The target was a family 20 glycosylhydrolase from Histomonas meleagridis, or possibly one domain of that protein.

Target sequence: MLGWKTGETTPEWDKKKWDISSAVKSNGTYEITFKYTHGKHRLDMKDVKITCDGKTQGKDKHEGTAGFHHINNVYRITVDKYKEPVMLKAKLRSDGGNDSNGNILIRKV

Its site was a lysine-rich surface of strands and loops, running across K15–S21, K49–T56 and K83–K89. The binder was a 76-residue miniprotein.

Starting binder: LTVIIDANGDAELVSSEEDRSSDYYRRARRALRRLARSGEYEEFLRRNGLNARRDDDGDLYLSYRDARRLIRLLLQ

All structures and outcomes described here came from prediction, and none from experiment. Each candidate was made from the incumbent, the best design so far, and compared with it. Mutations always refer to the binder.

The model suggested that E17→D/D59→N/Y61→R left affinity far lower than before. No reliable pose emerged. Binder D59 had formed salt bridges with target K15 and K89, while binder Y61 had packed against and hydrogen-bonded to target D53. Removing a negative charge and adding a positive one may have suited the lysines poorly.

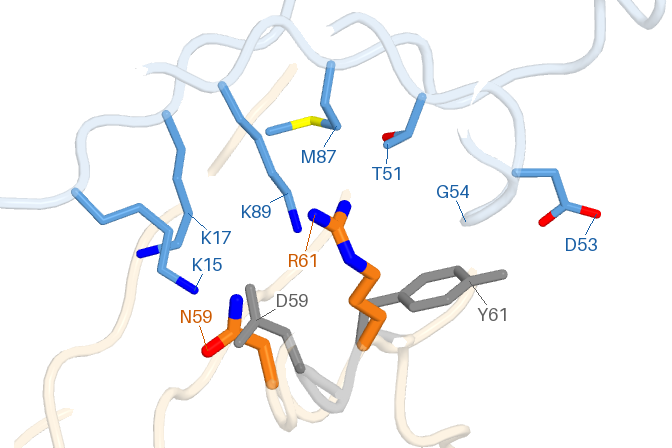
Y61→R/D59→N laid onto the earlier pose near target K15, D53, G54 and K89, with old side chains gray, new ones orange and target residues blue. These views use one predicted model apiece and draw its polar contacts as dashes; the text counts only contacts that most of the models share.

With R53→F/D55→E/D56→E, the predicted result was a large loss of binding. The model could not place this candidate with confidence. Phenylalanine could not reproduce the salt bridge from binder R53 to target D53, and the longer acids may have fitted poorly where the aspartates had met target G54–T56 and K89.

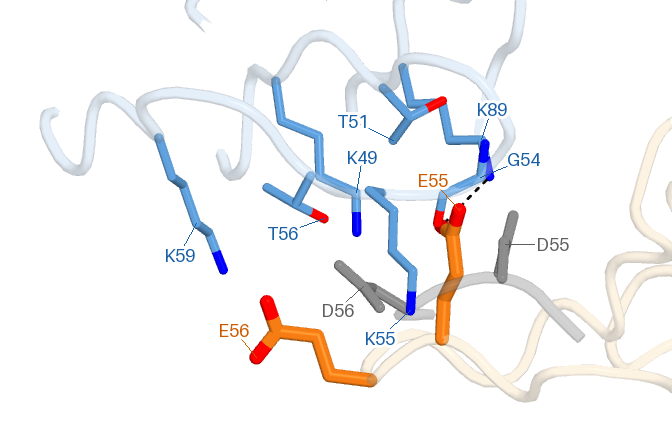
D55→E/D56→E beside target G54, K55, T56 and K89.

I4→D/E17→I/R53→K/D55→N seemed to diminish modelled affinity sharply. Again the pose was uncertain. Binder I4 had leaned on target K17, E17 on target M1, and D55 had paired with target K89. Losing nonpolar packing or that charge pair could have contributed.

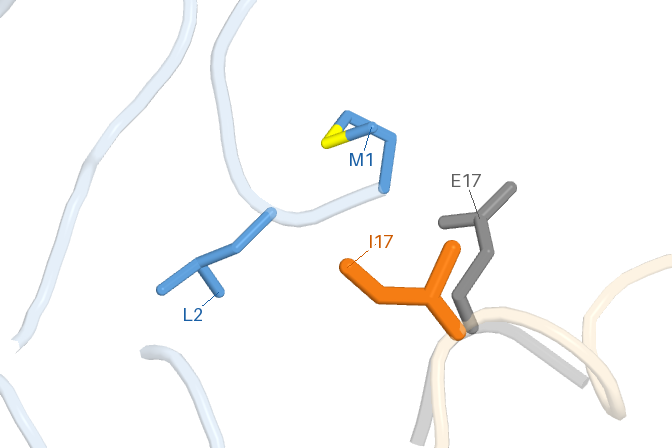
E17→I laid onto the earlier pose near target M1 and L2.

Of the incumbent and the D56→Q candidate, the better predicted binder was the incumbent. Binder D56 had hydrogen-bonded to the target's G54 backbone and to T56, while resting against K55. Glutamine gave no dependable pose, suggesting that this loop position benefited from a short, acidic side chain.

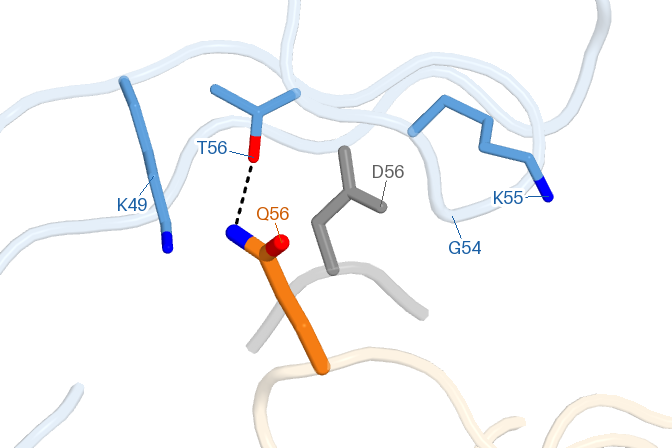
D56→Q beside target G54, K55 and T56.

For I4→F, computed affinity was much higher than the incumbent's. In the binder's first strand, isoleucine had packed only against target K17, whereas phenylalanine also reached M87 and K89. Methionine and the hydrocarbon stems of lysines offer nonpolar surface, which the broad ring probably covered better. This candidate became the incumbent.

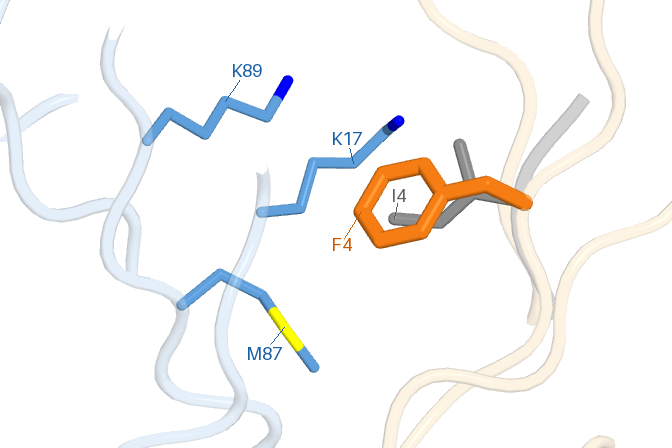
I4→F beside target K17, M87 and K89.

The model put the affinity of L1→S/D57→L/L62→Q below the incumbent's. Binder D57 had formed salt bridges with target K49 and K89; leucine packed against both but could not offset their charge, a plausible cause. Binder residue 1 also lost its backbone hydrogen bond to target D19, while residue 62 still only grazed target P85.

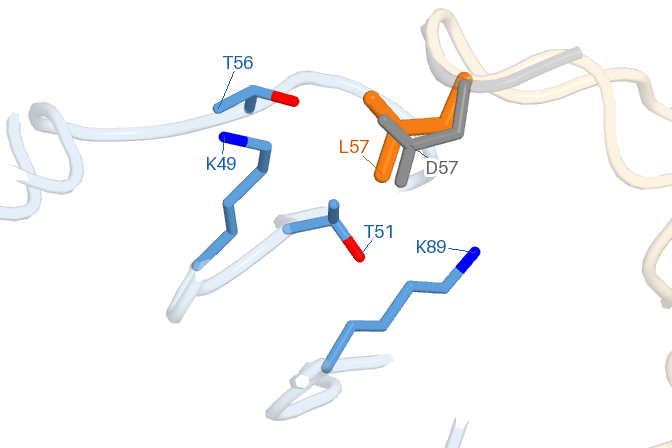
D57→L beside target K49 and K89.

Taking on L1→M/F4→L/E17→D/Y64→F brought a large predicted loss of binding. Leucine at binder position 4 kept target K17 but missed M87 and K89, much as isoleucine had. Binder residues 17 and 64 also let go of target M1 and E84, respectively, so the blame could not be assigned singly.

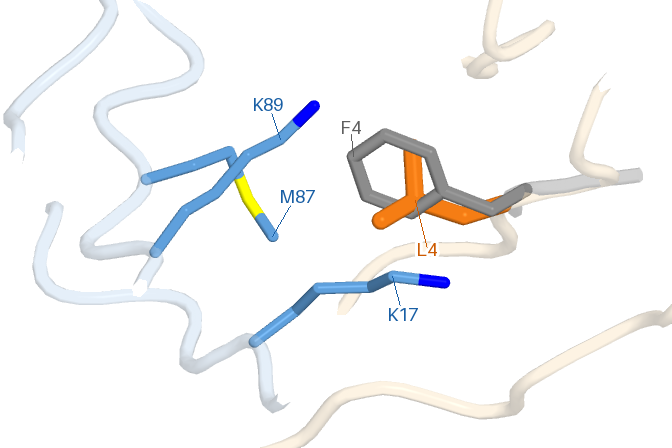
F4→L beside target K17, M87 and K89.

T2→V seemed to leave computed affinity about intact. Valine, similar to threonine in shape, packed against the same target residues, P85 and M87, so the hydroxyl appeared dispensable. The incumbent stayed.

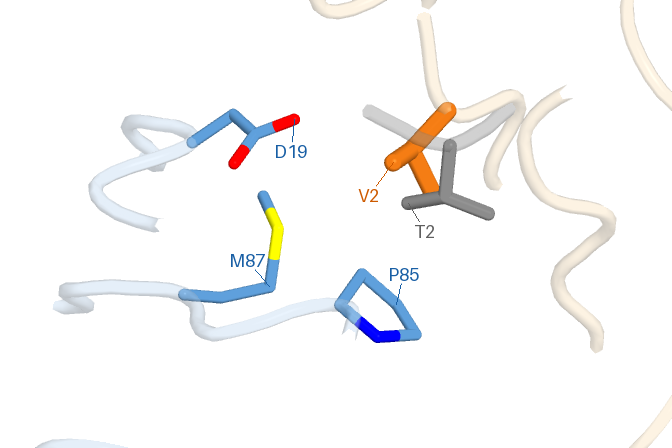
T2→V beside target P85 and M87.

Between the incumbent and T2→V/F44→W/S63→A, the prediction favored the candidate. Binder A63, in the fourth strand, packed against target P85, where serine had made no lasting contact; a methyl group suits proline's nonpolar ring. Binder W44, in a helix, had no steady contact with the target. Since T2→V alone had been neutral, the gain probably involved one or both of the other mutations. All three were carried forward.

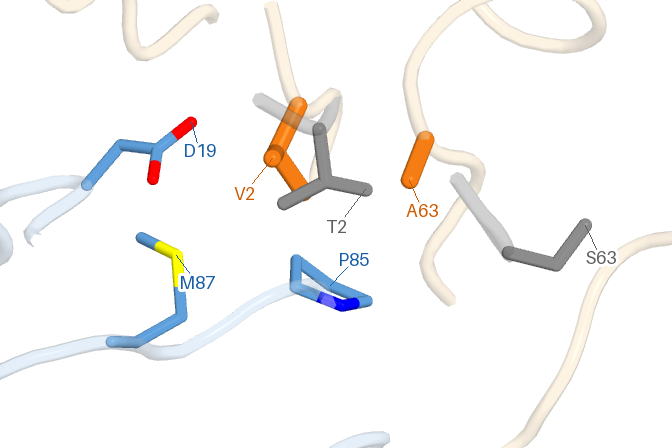
T2→V/S63→A beside target P85 and M87.

For E12→K/D57→E/Y61→A, predicted affinity was far lower. Binder E57 kept the salt bridges to target K49 and K89 and added K15. However, charge reversal at binder position 12 broke the bridge to target K17, and A61 gave up tyrosine's hydrogen bonds and packing around target D53, G54 and P85. Those losses probably dominated.

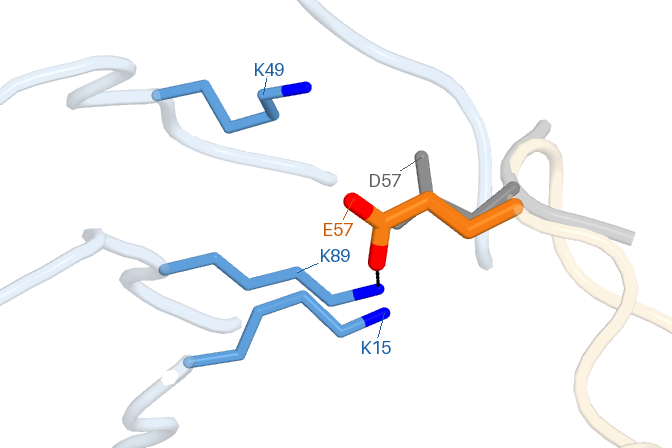
D57→E beside target K15, K49 and K89.

The model suggested that F4→W/V14→N/Y61→W left affinity well below its previous level. Both tryptophans retained the packing partners of the rings they replaced, but binder W61 lacked tyrosine's hydrogen bonds to target D53 and G54. Polar N14 abandoned valine's contacts with target K17, W18 and M87 for D19. Larger rings apparently did not make up for these losses.

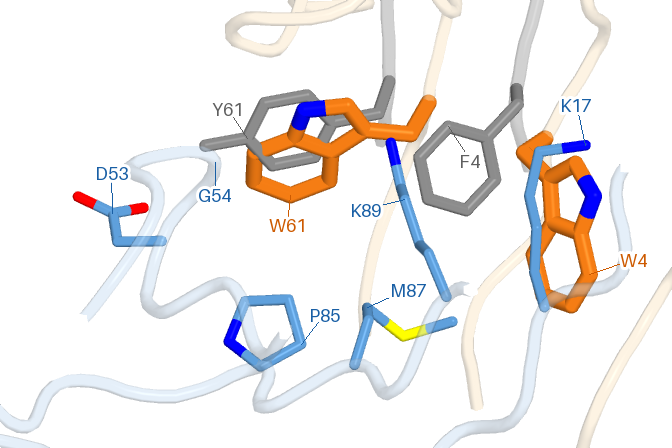
Y61→W/F4→W beside target K17, D53, G54, P85 and M87.

With A67→P, the computed result was a severe loss of binding. Neither residue made steady contact with the target, but the position lay in the binder's third helix, where proline cannot donate a backbone hydrogen bond. Nearby binder Y64 lost its hydrogen bonds to target D19 and S21 and its packing against P85, suggesting that local distortion had reached the interface.

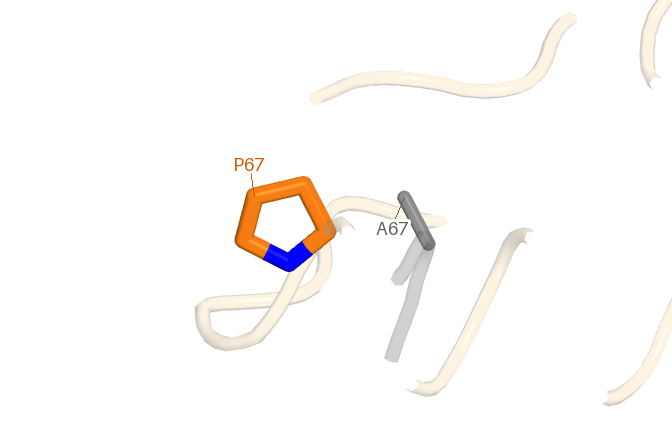
A67→P, with the old binder laid onto the new pose and no target residue close enough to draw.

R33→E/S38→A/Y41→F/L45→A seemed to enhance predicted affinity. All four positions lay in the binder's first two helices, without steady target contact before or after. Binder D57 gained a salt bridge to target K15, but the contacts did not explain how the mutations helped. The set passed into the incumbent.

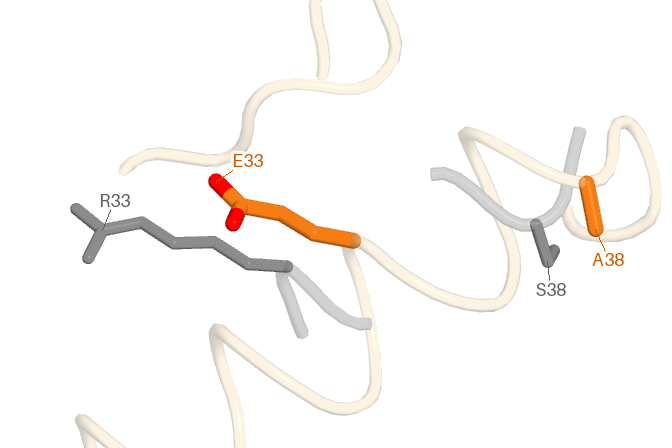
R33→E/S38→A, with no target residue close enough to draw.

Of the incumbent and the Y61→M candidate, the stronger modelled binder was the incumbent. Methionine packed against target D53, G54 and P85 but lost the hydrogen bonds to D53 and G54. In keeping with the earlier replacements, packing alone appeared insufficient here.

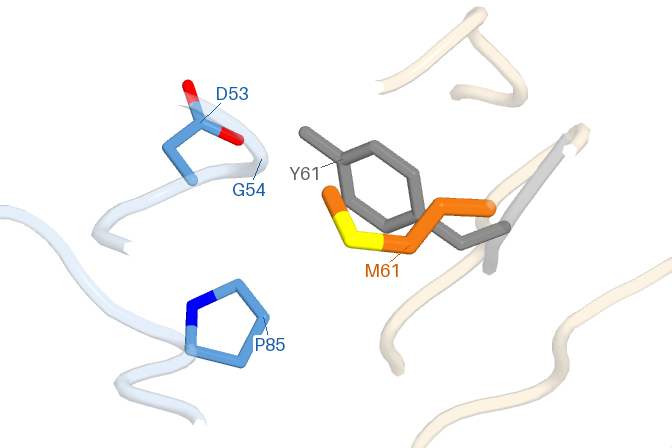
Y61→M beside target D53, G54 and P85.

For D56→Y/D57→W/Y61→I/A63→W, expected affinity was much lower than the incumbent's. No trustworthy pose was found. The mutations removed binder acids that had paired with target K15, K49, K55 and K89, along with the tyrosine hydroxyl at 61, and the added bulk may have crowded the site.

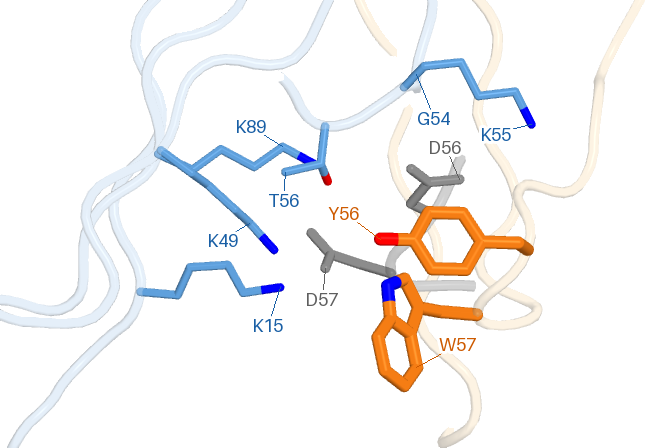
D57→W/D56→Y laid onto the earlier pose near target K15, K49, K55, T56 and K89.

The model indicated that E12→D/V14→W/D57→W/D59→W left affinity greatly reduced. The binder's placement was again unresolved. Tryptophan replaced a compact valine against target K17, W18 and M87, and two aspartates near the target's lysines, so both crowding and lost charge were plausible causes.

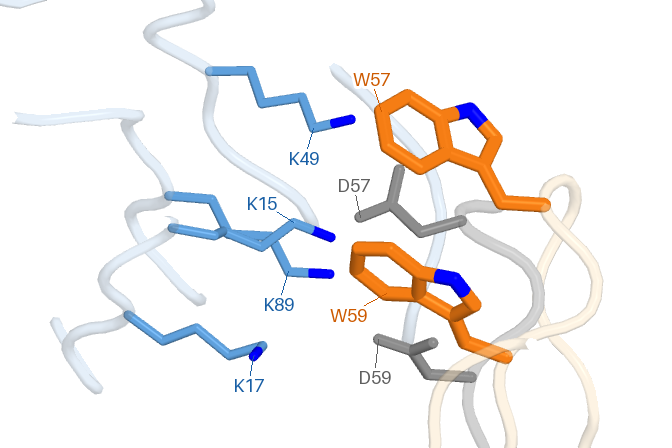
D57→W/D59→W laid onto the earlier pose near target K15, K17, K49 and K89.

Adopting F4→V/A11→D/E12→W/L13→I gave a large predicted drop in binding. Binder D11 took over the salt bridge to target K17 from position 12, and I13 packed against target K17 and W18 as binder V14 lost them. Binder V4 fell short of target M87, which V2 also released. The new contacts apparently could not replace the original packing.

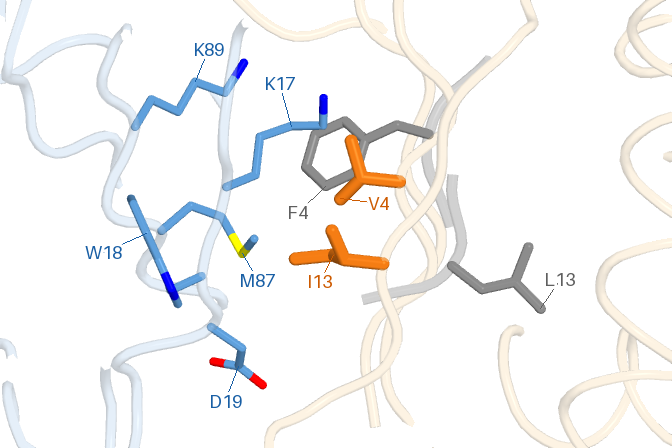
F4→V/L13→I beside target K17, W18 and M87.

The best design overall thus carried T2→V/I4→F/R33→E/S38→A/Y41→F/F44→W/L45→A/S63→A. It was predicted to bind far better than the starting design, through a confidently modelled interface.

Final binder: LVVFIDANGDAELVSSEEDRSSDYYRRARRALERLARAGEFEEWARRNGLNARRDDDGDLYLAYRDARRLIRLLLQ

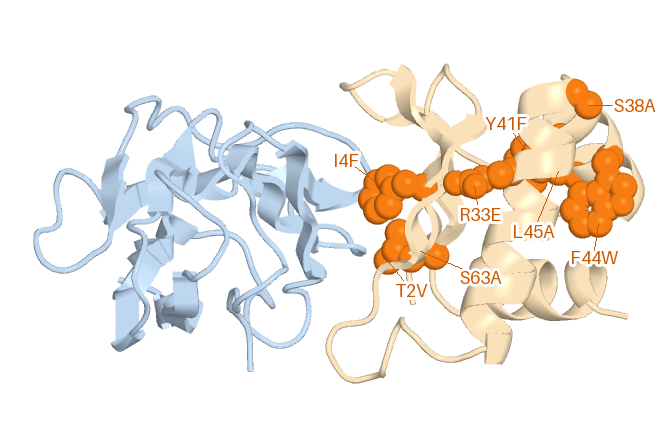
The final complex, with the target pale blue, the binder pale orange and side chains that differ from the start as orange spheres.

The predictions favored a nonpolar patch over target K17, W18, P85 and M87. Phenylalanine at binder position 4 was its best-supported element, accompanied by compact residues: valine or threonine at 2, valine at 14 and alanine at 63. They also favored acids facing the target's lysines, with binder E12 at K17, D55 at K89, D56 at K55 and D57 among K15, K49 and K89, although only D56 was tested alone. Binder R53 paired with target D53. Tyrosines supplied both packing and hydrogen bonds, binder Y61 around target D53 and G54, and Y64 around target D19, S21, E84 and P85.

The predictions argued against lengthening binder residue 56, giving up the tyrosine at 61 or putting proline into the helix at 67. Less directly, they disfavored smaller side chains at 4 and bulky, nonpolar or positive residues in place of the interface acids.